Mutating an antibody Fv against a Sphingomonas pentapeptide repeat protein

The surface covered by this binder is a patch of loops, mostly near the C-terminal end of the target sequence, where hydrophobic side chains sit among glycines and polar or charged residues. The target is a pentapeptide repeat-containing protein from Sphingomonas sp. ID1715, possibly just one domain of it. All structures and binding outcomes here were computed, not measured.

Target sequence: MALALGGKAARDEWSASRQGWITNGEPRVELESLAFSGEDLRGFDFSRCRFNHCEFKSCDLRDVDFSQSIFRDCDLSGSNIKGASFYLADLAHDKNVLVGLRFDQTTNMELN

Starting Fv: VH: EVQLVESGGGLIQPGGSLRLSCAASGLTLSDYDMSWVRQAPGKGLEWVSVIYTDGDTDYADSVKGRFTISRDNSKNTLYLQMNSLRAEDTAVYYCARFHDEDYSWGQGTLVTVSS VL: DIQMTQSPSSLSASVGDRVTITCQASQDIYNYLNWYQQKPGKAPKLLIYDADKLQTGVPSRFSGSGSGTDFTFTISSLQPEDIATYYCQQGFLSEMTFGQGTRLEIK

The two are predicted to dock like this:
């Protein structure tokens, strides 16, 4: 699955492709060694993904849906997560870097 | 060697305004998230505000709407504009960088709000 | 925001004693917990970062442990120069918060 980074059009295309996948009960989409650092990823549907060795440093992650996603050895440091959902996400992996997250009352951090 | 030097503190009446400065050397302020932290006499530490590398800001609820953090990159200086000051704002104000293991604090500047 | 509850608020101990201070976070902050020492009239000094890592130049009698919500700071053998107030601070979120402090005195 090729992910074209950036922009509303890329976001809409990604989200539409995800709907059929989730509805059919498929396993989590595996995303390996992707570098998003500094990107505007607002509103992406990244629910039920597995991120391995991915970088989200200083990203705009506002309103991103990370619900039920698993993060293994990922760096989210300095990212803006206001309005994002980590509902039932797994951030427990000890190599994840989560320092300095920009957070407010709109962020769902009810982790698994 | 990183140095952060605060200035601009003093005695002010309630309702007054004051601007604090933090001159930085040994680092470029725009490369880091920079914070103000205050400590009332005999009390604990309280975070006040942060300015991020992209210029966005956040404030503690107790100062939101009254205080404004800013920086001047050409002078490598961080500012805190404090308006509508109250007695409970009386504190030593520190500028600080909280970045990885490179934690830096200034010496502080005292603001006293009293009639 | 994340509230940090520090215990005790004050304590007295003798030189050579083992001193323990605890800090509890209102939510999971993983290992992003720092400990500071502050002497009167001085800026806070970082002693321990990321729960258990000793800052350069800090004596080995200072240590930290814990993760999640419960953290412990220990001085293995109290020295006279350790008279100070100690603070925990969460660095998980950019809106950092501090414990209320623990005032340590020598008996």

The prefixes H: and L: mark the binder's heavy and light chains, and residues without a prefix belong to the target. Numbering runs sequentially along each chain and follows no antibody scheme. Each variant was built on, and compared with, the best design up to that point, which I call the baseline. The first baseline was the starting Fv, for which no reliable placement on the target was found.

The first variant carried H:Y52F in CDR-H2, and its predicted binding was a loss relative to the baseline. The mutation removed the hydroxyl and kept the aromatic ring. Neither version settled into a trustworthy pose, so the loss could not be traced to a contact. The tyrosine stayed.

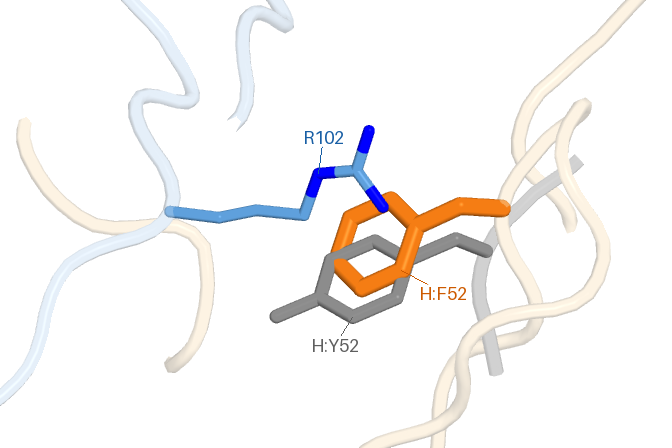
H:Y52F beside target R102, with the old side chain in gray, the new one in orange and the target in blue, as in all the close-ups. In every panel, a dashed line is a polar contact in that particular model; the text follows the consensus of the predictions, so the two can differ.

With H:D58Q in CDR-H2 and L:Y30L in CDR-L1, the modelled interaction with the target suffered. One mutation removed a negative charge and the other swapped a ring for a smaller aliphatic group. The pose was still uncertain, and neither mutation could be blamed individually. Both were dropped.

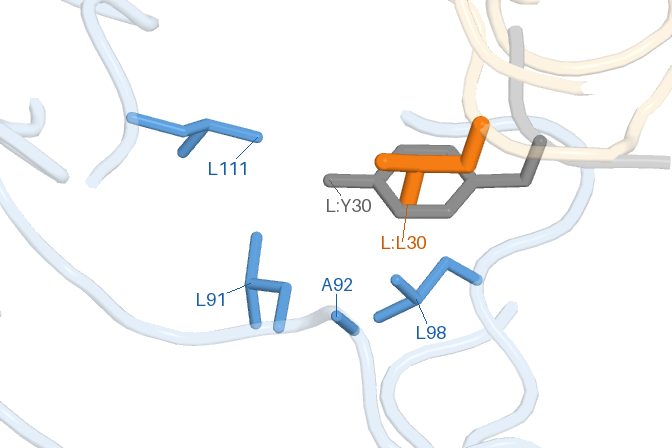
L:Y30L with target L91, A92, L98 and L111.

The L:Y32K variant showed reduced predicted binding. It put a flexible, positively charged side chain in place of a CDR-L1 aromatic, but without a dependable pose before or after, there were no contacts to explain the result. It was not kept.

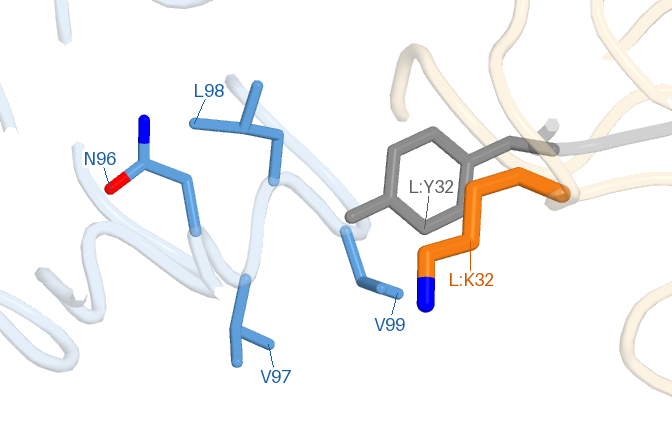
L:Y32K with target N96, V97, L98 and V99.

For L:Y32W, at the same position, the computed result was a loss against the baseline. Tryptophan preserved aromatic character and added bulk, yet the Fv still had no clear placement. Simply having a ring there was apparently not enough, and the starting sequence remained the baseline.

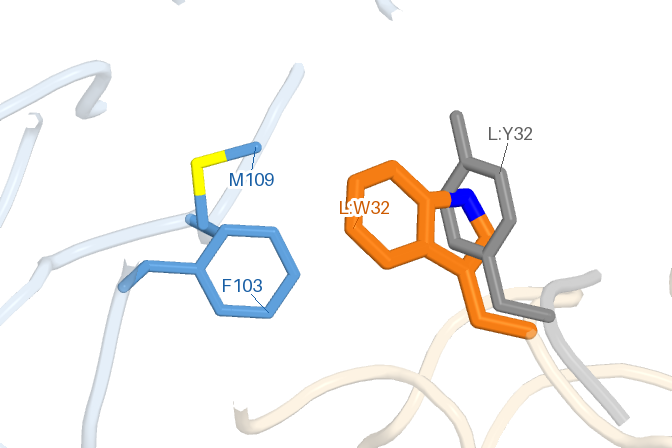
L:Y32W with target F103 and M109, the old binder laid onto the new pose.

With L:L93M in CDR-L3, the predicted interaction benefited greatly. The leucine design had lacked a credible pose, whereas this one had one, with L:M93 lying against target F103. Methionine is unbranched and flexible, and its sulfur sits well against aromatic rings, so it may have fitted that surface more easily than leucine. Next door, L:F92 and L:S94 made backbone hydrogen bonds to the target around G100 and L101. This variant became the baseline.

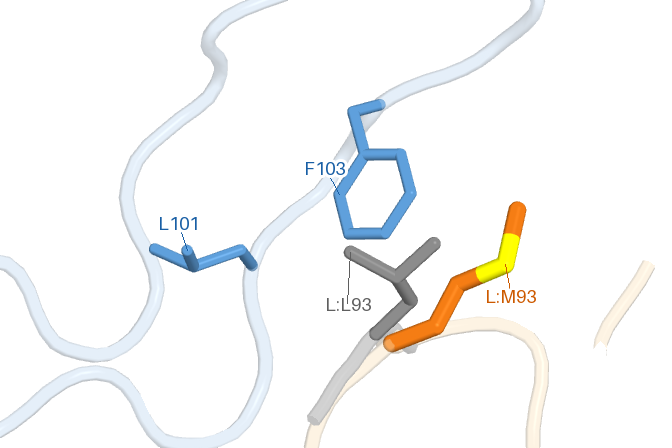
L:L93M with target L101 and F103.

The H:F98L variant in CDR-H3 showed weaker computed binding. Neither the phenylalanine nor the leucine touched the target consistently, so the contacts did not account for it. The ring may have helped support the binder's own loops. H:F98 was retained.

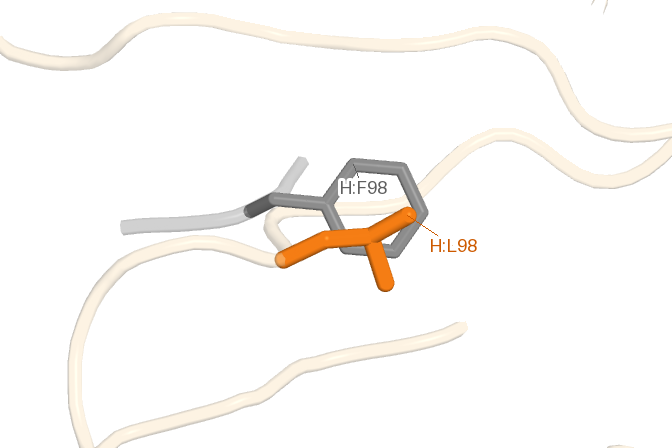
H:F98L, with no target residue near enough to be drawn.

For the CDR-L3 pair L:F92D and L:S94N, the prediction was a large loss relative to the baseline. L:F92 had rested against target L98, L101 and F103 while its backbone hydrogen-bonded to those of G100 and L101. L:S94 had packed against G100 and R102 and bonded to the L101 backbone through both its main chain and its side chain. After the mutations, the model could no longer place the Fv reliably.

Burying an aspartate among hydrophobic side chains is costly, which makes L:F92D a natural suspect, but the larger asparagine could also have disturbed the close fit at L:S94. The variant did not separate these possibilities and was discarded.

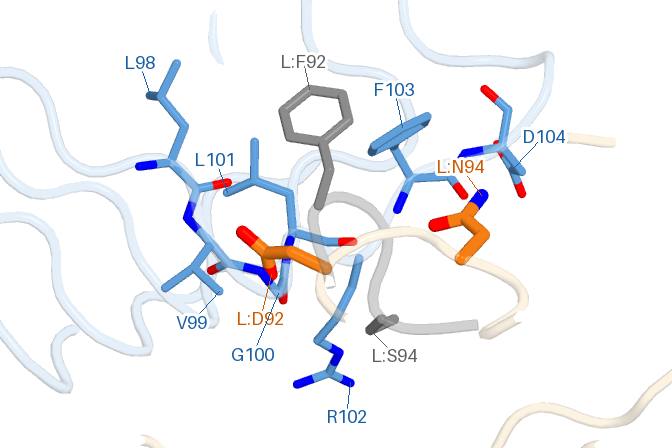
L:F92D and L:S94N laid onto the earlier design's pose, with target L98, V99, G100, L101, R102, F103 and D104.

With L:Y30F and L:N31K together in CDR-L1, the interaction was predicted to benefit. L:Y30 had packed against target L98, and the phenylalanine reached L91 and L111 as well. Losing the hydroxyl plausibly let the ring settle among these leucines. L:N31 had made no lasting contact, while the lysine just grazed target D94, an acidic neighbor that could suit its charge. The credit belonged to the pair, and both mutations went into the new baseline.

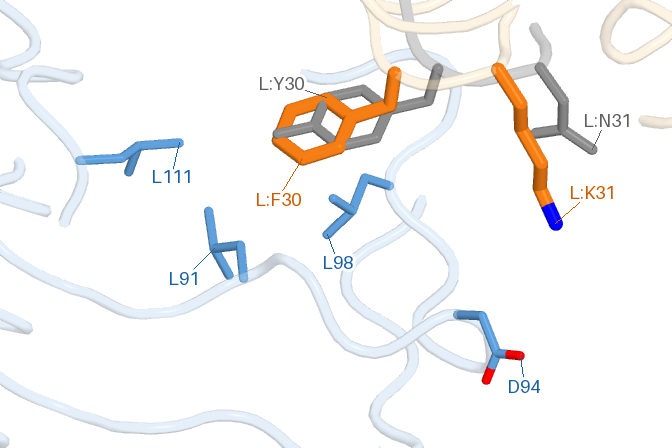
L:Y30F and L:N31K with target L91, D94, L98 and L111.

The H:D58E variant showed essentially unchanged predicted binding. Aspartate and glutamate each formed a salt bridge with target K82, whose flexible side chain could presumably accommodate either length. A salt bridge also appeared between H:D56 and target R102, without a net gain. The baseline kept its aspartate.

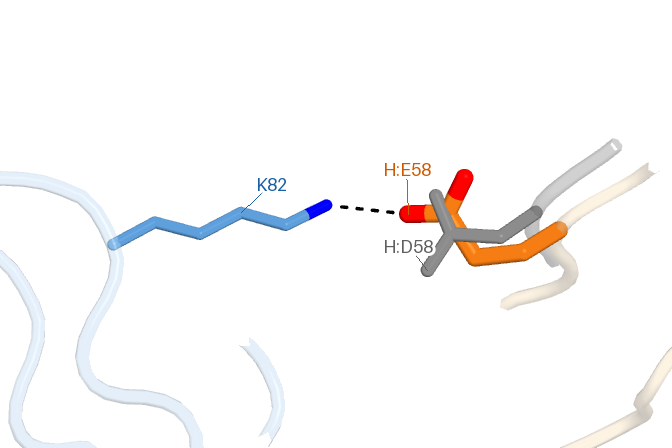
H:D58E with target K82.

For L:G91V in CDR-L3, the modelled result was a gain over the baseline. The glycine had offered only a backbone hydrogen bond to target G100. Valine kept that bond and added packing against V99, so a compact hydrophobic side chain seems to have filled unused space without upsetting the main chain pairing.

The rest of the interface shifted too. H:D56 formed a salt bridge with R102, L:K31 hydrogen-bonded to the D94 backbone, and L:Y32 picked up V97, while H:D58 lost K82 and L:F30 lost L98. The gain may therefore have reflected more than the valine's own packing. L:G91V was carried forward.

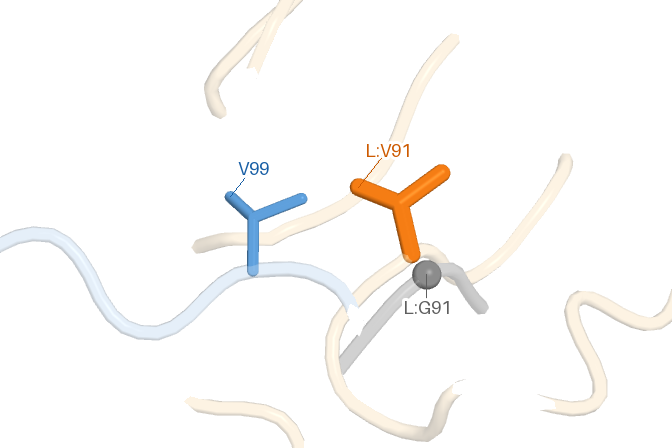
L:G91V with target V99.

With L:M93I, the computed interaction suffered. Isoleucine still lay against target F103, but the neighboring L:S94 stopped packing against G100 and R102. A side chain that branches right beside the backbone may have nudged this part of CDR-L3 out of its snug fit. Methionine stayed.

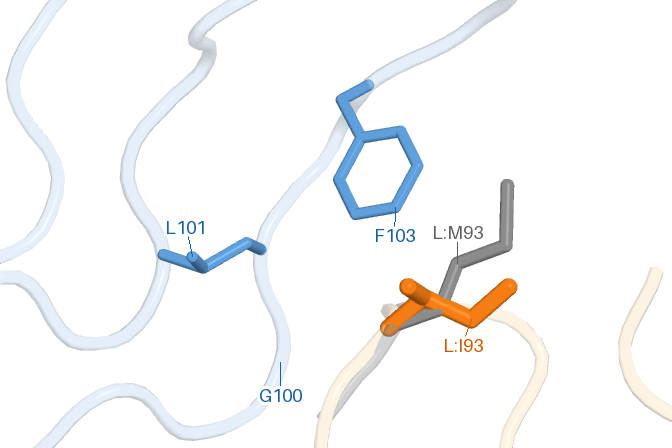
L:M93I with target G100, L101 and F103.

The variant combining H:Y103L in CDR-H3 with L:F92M showed reduced binding in the prediction. H:Y103 had only brushed target V99, and the leucine made no persistent contact. L:M92 kept the backbone bonds to G100 and L101 and the packing against L98 and F103, but no longer packed against L101. L:V91 also lost V99.

In exchange, H:D58 regained K82, L:F30 regained L98, and L:S94 recovered a hydrogen bond to the L101 backbone. Thinner hydrophobic packing at the center may have outweighed these additions, though either mutation could have been responsible. Neither was kept.

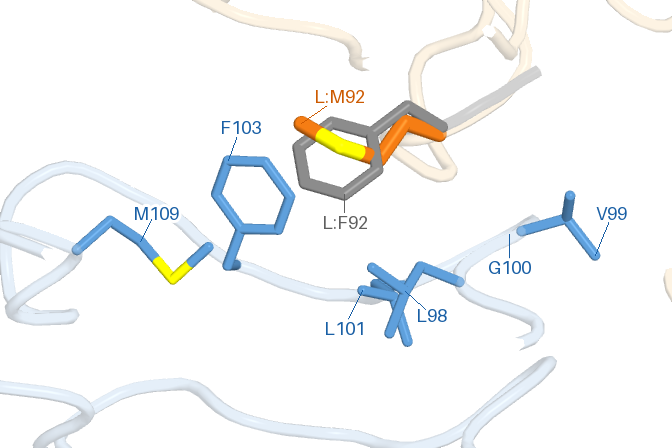
L:F92M with target L98, V99, G100, L101, F103 and M109.

For H:T53S in CDR-H2 together with L:Y32N, the predicted result was rough parity with the baseline. H:T53 had made only glancing contact with target S58, and serine made none that lasted. L:Y32 had hydrogen-bonded to the backbones of N96 and L98 and packed along V97, L98 and V99, whereas asparagine kept only the bond and packing with L98. Meanwhile L:F30 regained L98 and L:K31 lost its bond to D94.

The lost contacts would have suggested a worse outcome. Asparagine may have preserved the part that mattered most, but the accompanying mutation left that uncertain. The baseline did not change.

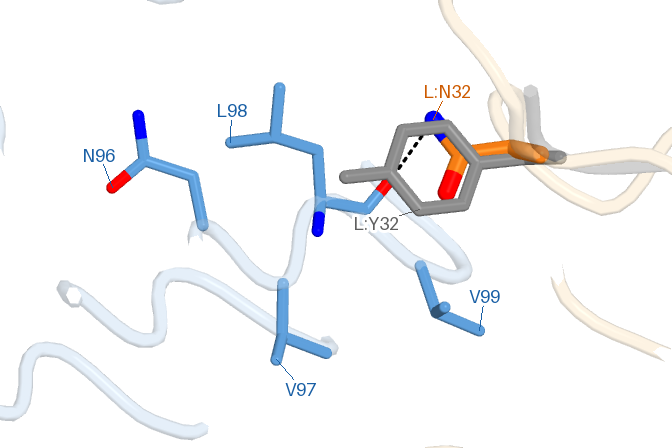
L:Y32N with target N96, V97, L98 and V99.

With H:D100L in CDR-H3, the modelled interaction was largely unaffected. The aspartate had formed a salt bridge with target K57, and leucine instead packed against K57, S77 and V99. Elsewhere, H:D58 regained K82 and L:F30 regained L98, while H:D56 lost R102. Exposed salt bridges often contribute little once the cost of shedding water is paid, so the new packing could have been an even trade. The aspartate remained.

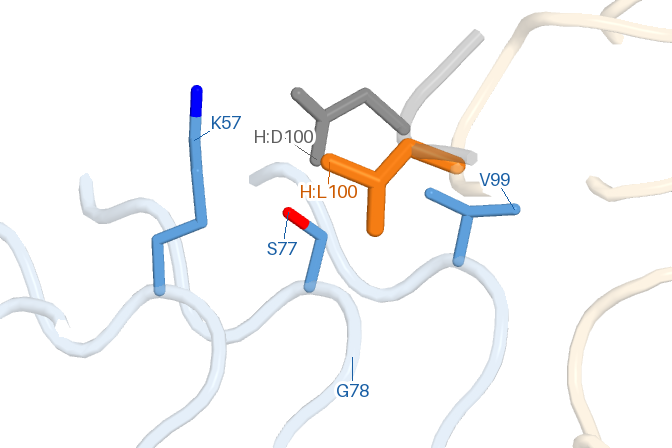
H:D100L with target K57, S77, G78 and V99.

The L:M93L variant, which restored the original residue, showed poorer predicted binding. Leucine packed against target F103 just as methionine had, so the contacts alone did not explain the difference. Both branched residues tried here had done worse than methionine, which suggested that side chain shape mattered beyond hydrophobicity. The reversion was rejected.

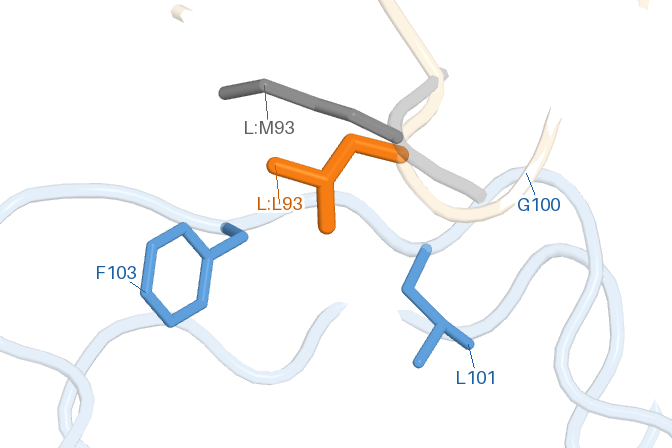
L:M93L with target G100, L101 and F103.

For H:Y52K, the computed result was a large loss relative to the baseline. The tyrosine had lain against target R102, and with lysine the Fv had no reliable pose. An aromatic face is a good partner for arginine, whereas lysine would bring a like charge close to it. That could explain this loss, though not the earlier one with phenylalanine, which hinted that the hydroxyl mattered too. H:Y52 stayed.

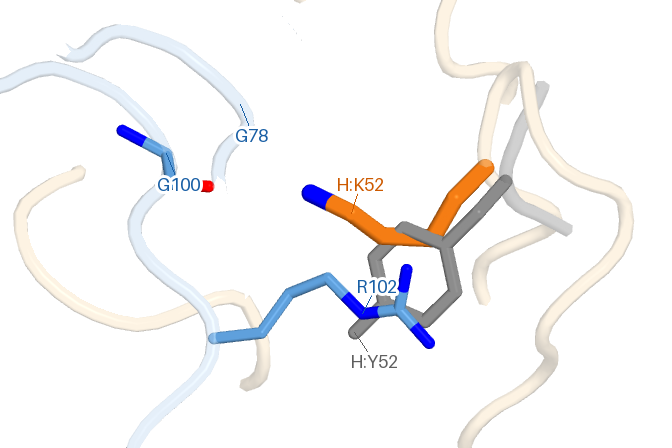
H:Y52K laid onto the earlier design's pose, with target G78, G100 and R102.

The best design overall carried L:Y30F, L:N31K, L:G91V and L:L93M, with the heavy chain unchanged. Its predicted binding was far better than that of the starting Fv, and its interface was modelled with confidence.

Final Fv: VH: EVQLVESGGGLIQPGGSLRLSCAASGLTLSDYDMSWVRQAPGKGLEWVSVIYTDGDTDYADSVKGRFTISRDNSKNTLYLQMNSLRAEDTAVYYCARFHDEDYSWGQGTLVTVSS VL: DIQMTQSPSSLSASVGDRVTITCQASQDIFKYLNWYQQKPGKAPKLLIYDADKLQTGVPSRFSGSGSGTDFTFTISSLQPEDIATYYCQQVFMSEMTFGQGTRLEIK

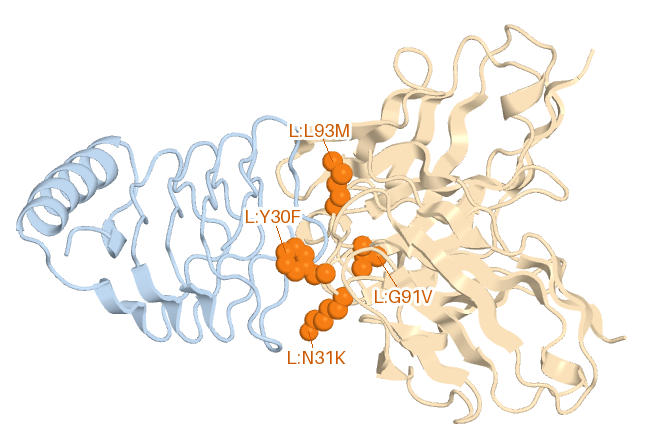
The whole final complex, with the target in pale blue, the binder in pale orange and the side chains that differ from the start as orange spheres.

On this target, the predictions favored a CDR-L3 that paired its backbone with target G100 and L101 and covered the hydrophobic residues around them. That meant a compact L:V91 against V99, an aromatic L:F92 across L98, L101 and F103, an unbranched L:M93 on F103, and a small L:S94 beside G100 and R102. In CDR-L1 they favored the pairing of L:F30, near L111, with L:K31 at the D94 backbone. L:Y32 lined the stretch from N96 to V99, although asparagine was tolerated there alongside H:T53S.

On the heavy chain, the favored design met target R102 with the ring of H:Y52 and the acidic H:D54 and H:D56, while H:E101 packed against V97. There was more latitude at H:D58, which accepted glutamate, and at H:D100, where leucine did about as well as the salt bridge to K57. The predictions argued against replacing H:Y52 with lysine or phenylalanine, branching the side chain at L:M93, and trimming H:F98 to leucine despite its lack of steady target contact. They also disfavored lysine or tryptophan at L:Y32, though only in the poorly placed starting Fv, and both double mutants that gave up the ring of L:F92.